Target, the ferredoxin component of archaeal naphthalene 1,2-dioxygenase/salicylate 5-hydroxylase systems (possibly a single domain of it): MTKFLVDKAVNIPEGKLKNITAAGKEIVIANVKGEYYAINNICTHAGAELHEGVLEGKELICPWHGAKWDVQTGDLIWFPQKLKNQQSYNVLIEGDNVFVEI

Starting binder, a nanobody (VHH): EVQLLESGGGLVQPGGSLRLSCAASGFTLGDNRMYWVRQAPGKGPEWVSTISAKGGITYYADSVKGRFTISRDNSKNTLYLQMNSLRAEDTAVYYCAKKKGGGPFMDYFYRGQGTLVTVSS

Co-folded model of the target and the binder:
Amino acid sequence: MTKFLVDKAVNIPEGKLKNITAAGKEIVIANVKGEYYAINNICTHAGAELHEGVLEGKELICPWHGAKWDVQTGDLIWFPQKLKNQQSYNVLIEGDNVFVEI
Amino acid sequence: EVQLLESGGGLVQPGGSLRLSCAASGFTLGDNRMYWVRQAPGKGPEWVSTISAKGGITYYADSVKGRFTISRDNSKNTLYLQMNSLRAEDTAVYYCAKKKGGGPFMDYFYRGQGTLVTVSS
Repeated sequence: MTKFLVDKAVNIPEGKLKNITAAGKEIVIANVKGEYYAINNICTHAGAELHEGVLEGKELICPWHGAKWDVQTGDLIWFPQKLKNQQSYNVLIEGDNVFVEI
Repeated sequence: EVQLLESGGGLVQPGGSLRLSCAASGFTLGDNRMYWVRQAPGKGPEWVSTISAKGGITYYADSVKGRFTISRDNSKNTLYLQMNSLRAEDTAVYYCAKKKGGGPFMDYFYRGQGTLVTVSS
């Protein structure tokens, strides 16, 4: 696994999202109460970009049809139908920087 | 003005192949995330595939994964959908699409008139 720089931690304040593209993956990083989590940015329902959605606690709500994703695990929290889970990624904090492992 | 023109649809037997084209004008296709969406008779729209602007990262609905390939040729400003191993359930009007606006509250699209794909014995 290789780590890729996301941003400085101060640039992703609590409750905020940051998207990156690295190693052929589109990833959204969420700050939940000072802890950083990462999942694939592309909603498995219809291909919406999740970084354009709403983060409420650990729930990332897809902007198109409202599927609710757990940013800690990538698991579907709620939708009227079963969806494939979002891929999750490990996040590392080193000094002032946030990294994602891919 | 943004225009999208789908072509390449037709009647094909199960197991056959078709390649759809989407000619784009009024914007640079390579700078935009592009989508294929289909609508079967009597059903709502169904997402098929997406290709990112930078890096050409591709995504597919589970129903078409392994059978369909999205691609583009930026020198021709044209998007493609290669459809292999076609099944009756792939019968639909196929549209290429691009978002009209930015941000989470501008979730509507430009699309063309579509091209009909019929998979039947």

The site lay mostly on target loops. It combined the acidic residues E26, E49 and E52 with less polar surface around I42, A46, G47, P63 and W64. Numbering runs sequentially along each chain and follows no antibody scheme. All structures and binding effects described here were computed, and none was measured in a laboratory.

## Round 1: positions 33, 57 and 107

The binder's first mutations were R to T at position 33, I to R at position 57 and D to V at position 107. R33 in CDR1 had formed salt bridges with target E26 and E49, I57 in CDR2 had rested against target G24 and E26, and D107 in CDR3 had no consistent partner. The result was a large predicted loss. The variant could not be placed reliably on the target, perhaps because the salt bridges were gone, though any of the mutations could have contributed.

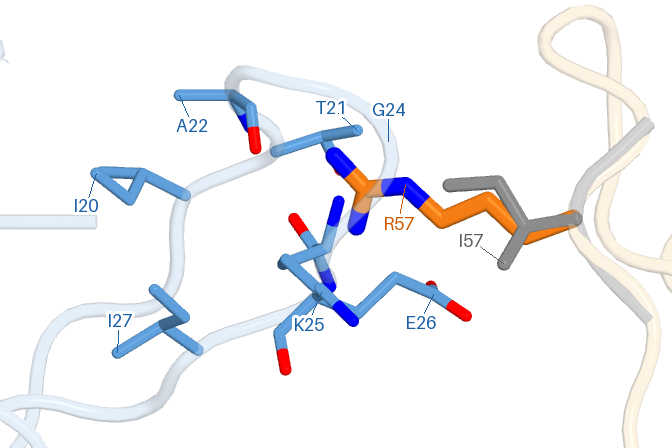
I to R at position 57, overlaid on the earlier pose, with the old side chain gray, the new one orange and target residues including G24 and E26 blue. In every panel, a dashed line is a polar contact in that particular model; only those that persist from model to model count as bonds in the text.

## Round 2: position 35

Y to M at position 35 replaced a CDR1 ring that lay against target W64. This variant was a far poorer predicted binder. Its placement was uncertain, suggesting that a flexible methionine could not stand in for a flat aromatic ring beside the tryptophan.

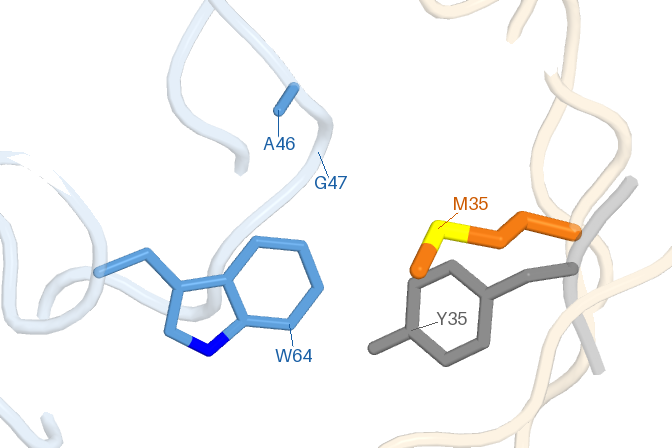
Y to M at position 35, with target A46, G47 and W64.

## Round 3: positions 33, 52 and 103

This round combined R to S at position 33, S to I at position 52 and G to E at position 103. R33 had bridged target E26 and E49, S52 in CDR2 had grazed E26, and G103 in CDR3 had no regular contact. The variant came out far behind in the prediction. No dependable complex emerged, and removing a positive charge while adding a negative one probably suited the acidic site badly.

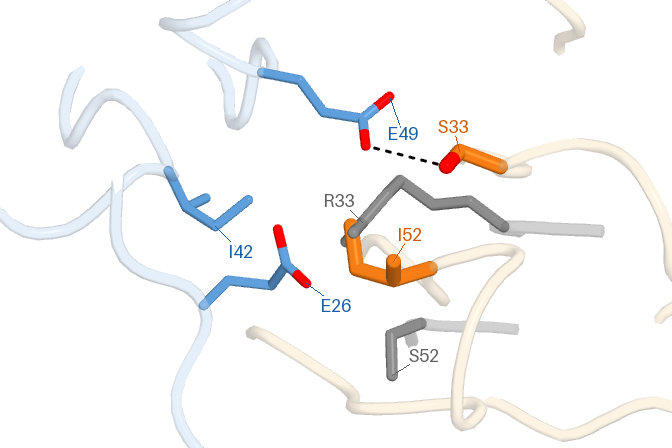
R to S at position 33 and S to I at position 52, with target E26, I42 and E49.

## Round 4: position 107

D to W at position 107 altered a CDR3 residue with no lasting target contact. The mutation was predicted to strengthen binding and was carried forward. W107 lay against target W64 and H65, while binder F105 gained contacts with target I61 and P63, including a backbone-to-backbone hydrogen bond with P63. The broad ring probably helped settle the loop onto this surface.

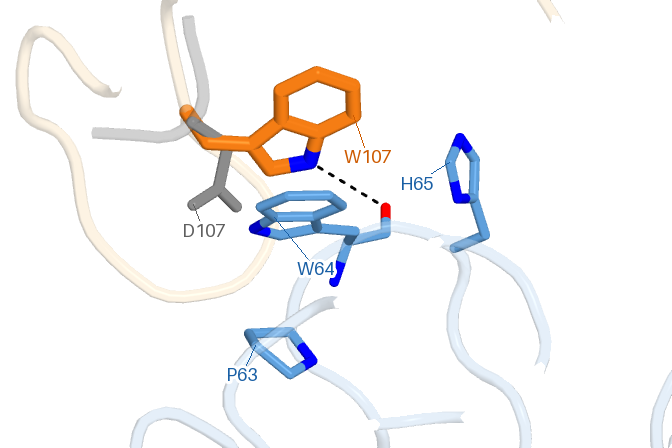
D to W at position 107, with target P63, W64 and H65.

## Round 5: positions 35, 99 and 107

The mutations were Y to L at position 35, K to S at position 99 and W to F at position 107. Y35 had touched target W64, W107 had touched W64 and H65, and K99 in CDR3 had formed salt bridges with target E49 and E52. By the score, the variant was far inferior to the best design so far. Its contacts could not be assigned, and both reduced aromatic surface and lost charge pairing were plausible causes.

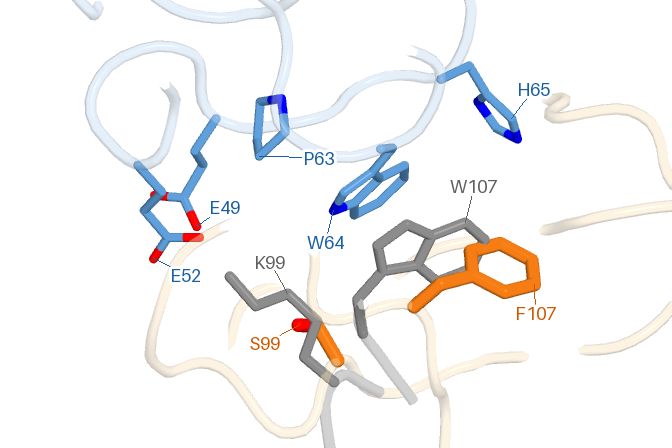
W to F at position 107 and K to S at position 99, overlaid on the earlier pose near target E49, E52, W64 and H65.

## Round 6: position 102

G to E at position 102 changed a CDR3 glycine that had no consistent partner. A large predicted loss followed. With no reliable pose, contacts did not explain it. Glutamate may have been repelled by target E52, or the loop may have needed glycine's flexibility.

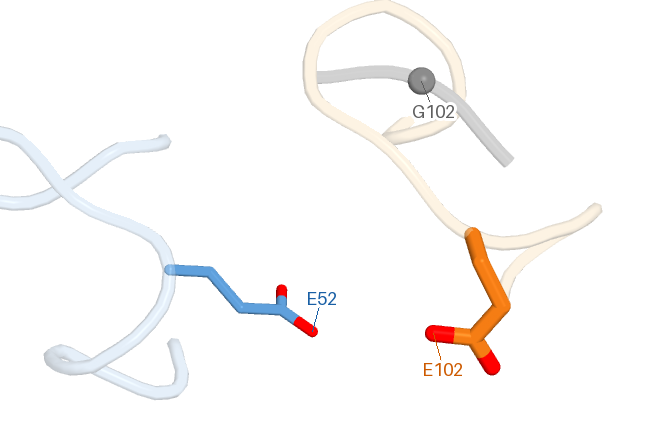
G to E at position 102, overlaid on the earlier pose near target E52.

## Round 7: positions 59, 105 and 109

Y to F at position 59 came with F to L at both positions 105 and 109. Y59 in CDR2 had hydrogen-bonded to target E26 and leaned on E26 and I42. In CDR3, F105 had met target I61 and P63, and F109 had met W64. The set was predicted to weaken binding greatly. No trustworthy pose remained, and the loss of tyrosine's hydrogen-bonding hydroxyl was one possible cause, though it was not tested alone.

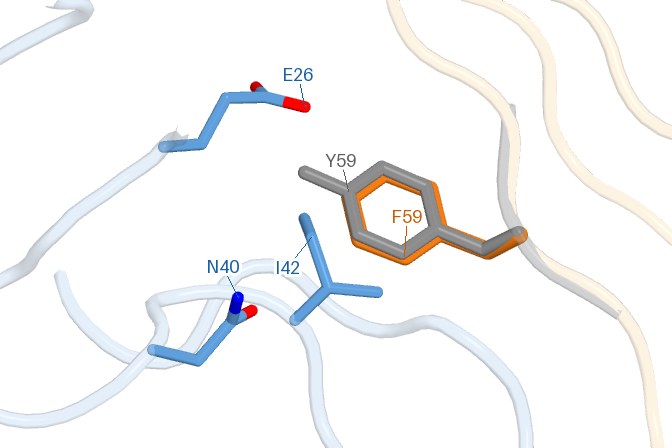
Y to F at position 59, overlaid on the earlier pose near target E26, N40 and I42.

## Round 8: positions 52, 105 and 109

Next came S to Y at position 52, F to H at position 105 and F to R at position 109. S52 had brushed target E26, F105 had contacted I61 and P63, and F109 had contacted W64. This combination came out far behind in the prediction. Its binding geometry was unresolved. Crowding near target E26, or polar groups facing the nonpolar patch, may have been responsible.

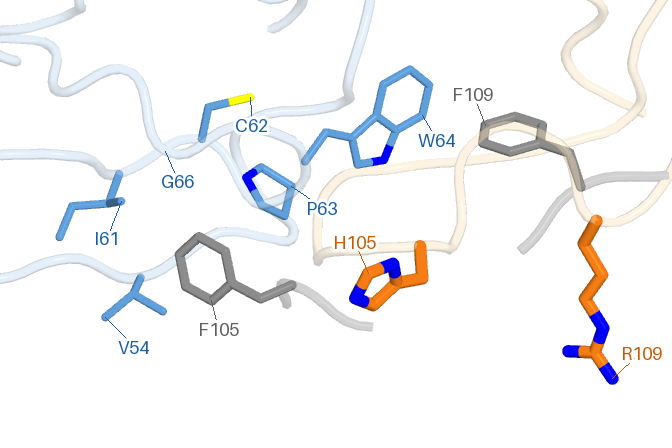
F to H at position 105 and F to R at position 109, overlaid on the earlier pose near target I61, P63 and W64.

## Round 9: position 33

R to H at position 33 changed only the arginine paired with target E26 and E49. That was enough to give a far poorer predicted binder. It had no convincing pose, probably because histidine, shorter and mostly uncharged, could not bridge those glutamates.

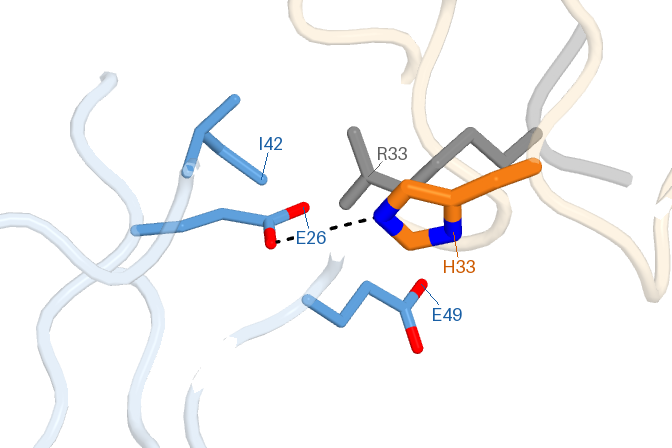
R to H at position 33, with target E26, I42 and E49.

## Round 10: position 52

S to T at position 52 added a methyl group to a residue that skimmed target E26. The variant was inferior by the score. T52 still only skimmed E26, but other contacts shifted. Binder Y35 gained a hydrogen bond to target E49, and binder D62 a salt bridge to target K84, while binder W47 lost target H45 and binder I57 lost E26. The branched side chain may have nudged the binder into a less favorable fit.

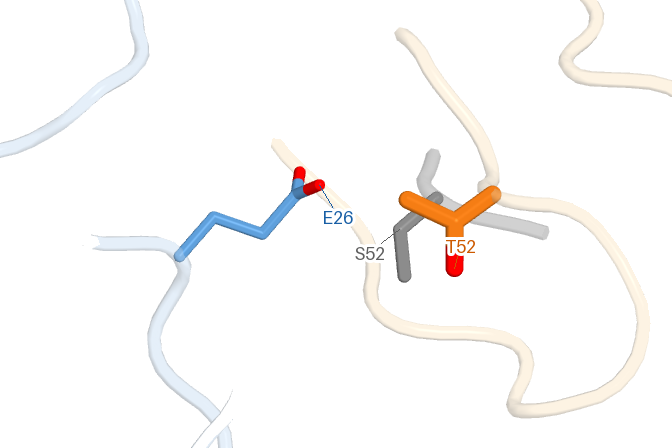
S to T at position 52, with target E26.

## Round 11: positions 35, 59 and 109

Y to R at both positions 35 and 59 accompanied F to L at position 109. Y35 and F109 had lain against target W64, and Y59 had engaged target E26 and I42. Together they gave a large predicted loss. The complex could not be modelled with confidence, suggesting that extra positive charge did not make up for lost rings, even at an acidic site.

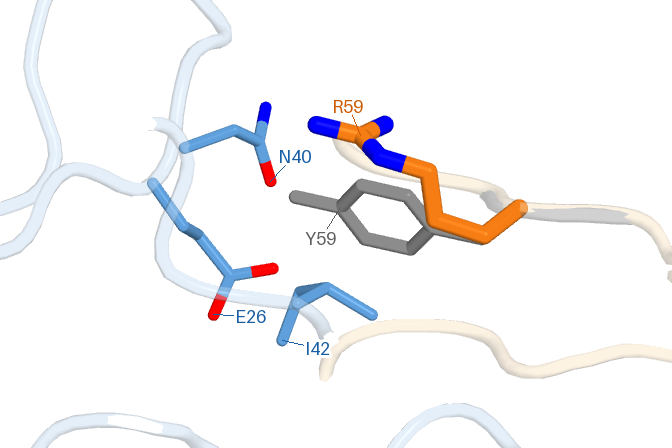
Y to R at position 59, overlaid on the earlier pose near target E26, N40 and I42.

## Round 12: position 99

K to N at position 99 replaced the lysine that paired with target E49 and E52. Binding was predicted to weaken sharply. No clear pose was found, most likely because short, neutral asparagine could not maintain the salt bridges.

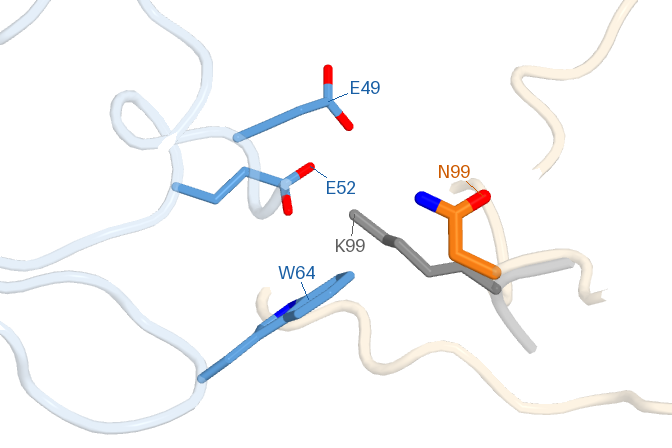
K to N at position 99, overlaid on the earlier pose near target E49, E52 and W64.

## Round 13: position 105

F to K at position 105 changed the residue that sat against target I61 and P63 and shared a backbone hydrogen bond with P63. The variant was far inferior by the score. Its position on the target was uncertain, and a charged side chain was probably a poor match for this nonpolar patch.

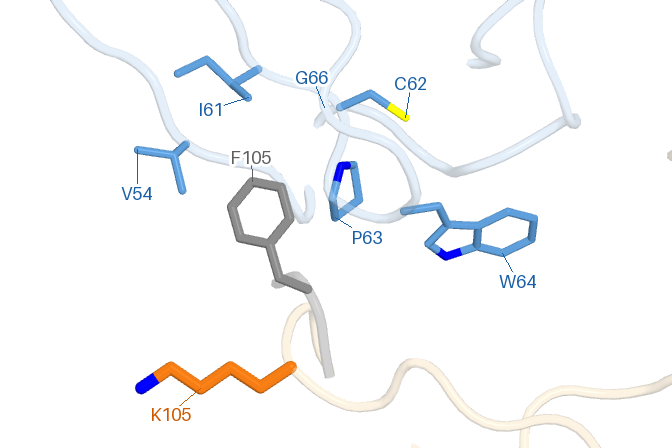
F to K at position 105, overlaid on the earlier pose near target I61, P63 and W64.

## Round 14: position 107

W to L at position 107 exchanged the ring touching target W64 and H65 for a smaller aliphatic group. It came out behind in the prediction. L107 had no lasting contact, binder F105 lost target I61 and its hydrogen bond to P63, and binder W47 lost target H45. Hydrophobicity alone seemed insufficient here, with tryptophan's size probably supporting the neighboring loop contacts.

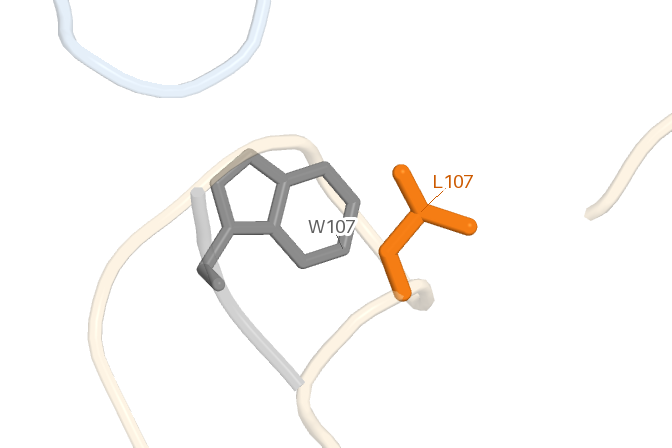
W to L at position 107, with the old binder overlaid on the new pose.

## Round 15: position 55

G to E at position 55 gave a side chain to a CDR2 residue with no regular target contact. This brought a predicted gain, and E55 joined W107 in the best design so far. E55 rested against target T21 without forming a salt bridge, so the benefit probably came from added contact surface.

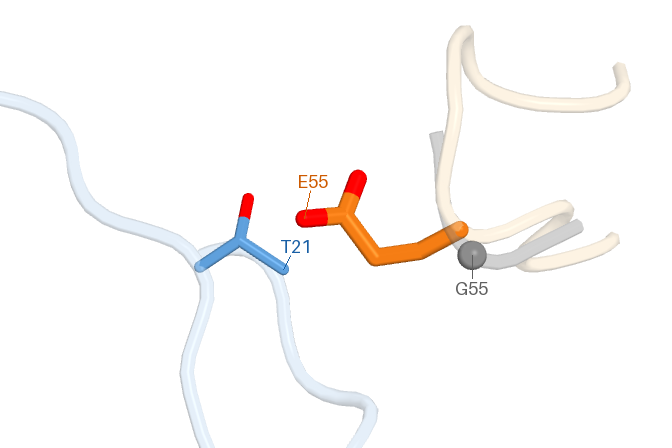
G to E at position 55, with target T21.

## Round 16: position 33

R to L at position 33 put a nonpolar residue where arginine had bridged target E26 and E49. The predicted loss was large. As with threonine, serine and histidine here, no reliable pose remained, pointing to a need for arginine's charge and reach.

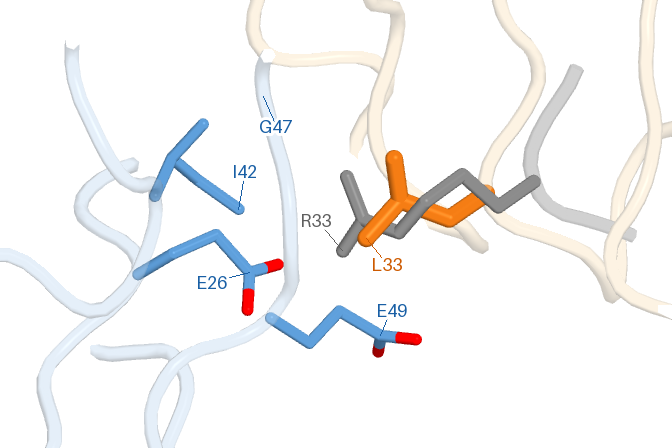
R to L at position 33, with target E26, I42, G47 and E49.

## Round 17: position 57

I to H at position 57 altered the residue that had lain against target G24 and E26 in the starting design. The variant was a much poorer predicted binder. Its contacts were unresolved, but a polar ring may have fitted this stretch less well than isoleucine, consistent with the arginine variant in round 1.

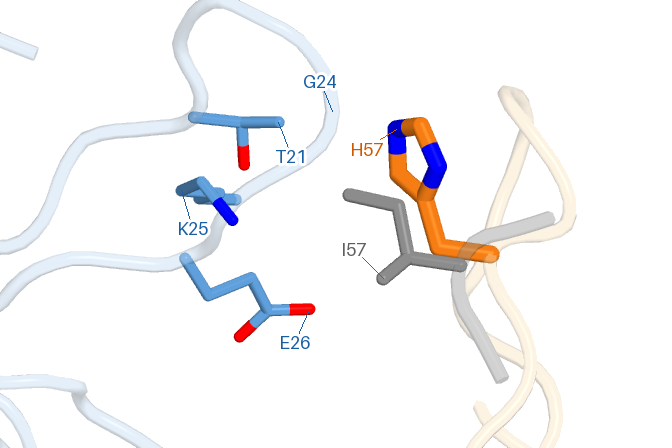
I to H at position 57, with target T21, G24, K25 and E26.

## Round 18: positions 104, 105 and 109

CDR3 received P to V at position 104, F to P at position 105 and F to G at position 109. In the best design so far, P104 touched target P63 and F109 touched W64. F105 contacted target P63, W64 and G66, with a backbone hydrogen bond to P63. The variant came out far ahead in the prediction, and all three mutations were kept.

V104 made a backbone hydrogen bond to target W64, and binder P105 and M106 settled against that tryptophan. G109 had no consistent contact, and binder W107 lost contacts it then had with target E52 and W64. Shifting the proline and adding a glycine probably reshaped the loop around W64, although no single mutation could be credited.

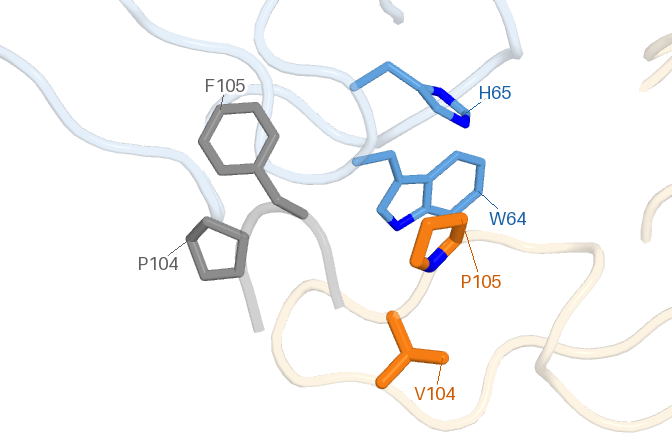
F to P at position 105 and P to V at position 104, with the old binder overlaid on the new pose near target W64 and H65.

## Round 19: position 103

G to V at position 103 replaced a glycine in light contact with target P63 and W64. The mutation was predicted to weaken binding. V103 made no sustained contact, and its branched side chain may have restricted the loop's shape.

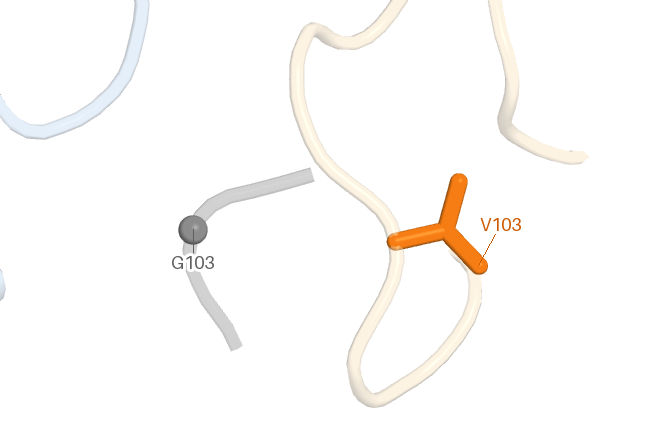
G to V at position 103, with the old binder overlaid on the new pose.

## The resulting design

The best design overall was that of round 18, a far better predicted binder than the start. It carried G to E at position 55, P to V at position 104, F to P at position 105, D to W at position 107 and F to G at position 109.

Final sequence: EVQLLESGGGLVQPGGSLRLSCAASGFTLGDNRMYWVRQAPGKGPEWVSTISAKEGITYYADSVKGRFTISRDNSKNTLYLQMNSLRAEDTAVYYCAKKKGGGVPMWYGYRGQGTLVTVSS

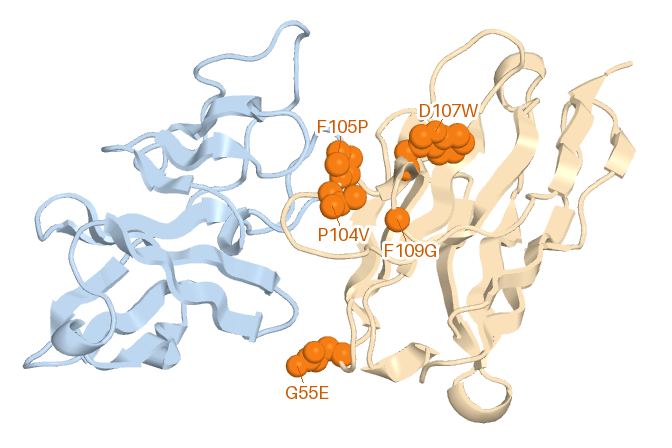
The whole final complex, with the target pale blue, the binder pale orange and side chains that differ from the start as orange spheres.

## What the predictions favored

The predictions favored long, positively charged binder side chains facing the target's glutamates: R33 at E26 and E49, and K99 at E49 and E52. Around target W64, they favored an aromatic Y35 and a nonpolar CDR3 stretch of V104, P105 and M106. Loop shape appeared to matter more than keeping rings at positions 105 and 109. Tryptophan was preferred to aspartate or leucine at position 107, though it was not retested after the loop changed.

In CDR2, the favored residues were a small S52, E55 against target T21 and a nonpolar I57 against target G24. Binder Y59 held target E26 and I42, and framework W47 covered target A46 and G47, but Y59 was changed only in combinations and W47 was never varied.

The predictions argued against neutral residues at binder positions 33 and 99, removal of the ring at 35, extra bulk at 52, polar or charged residues at 57 and 105, and replacement of the glycines at 102 and 103.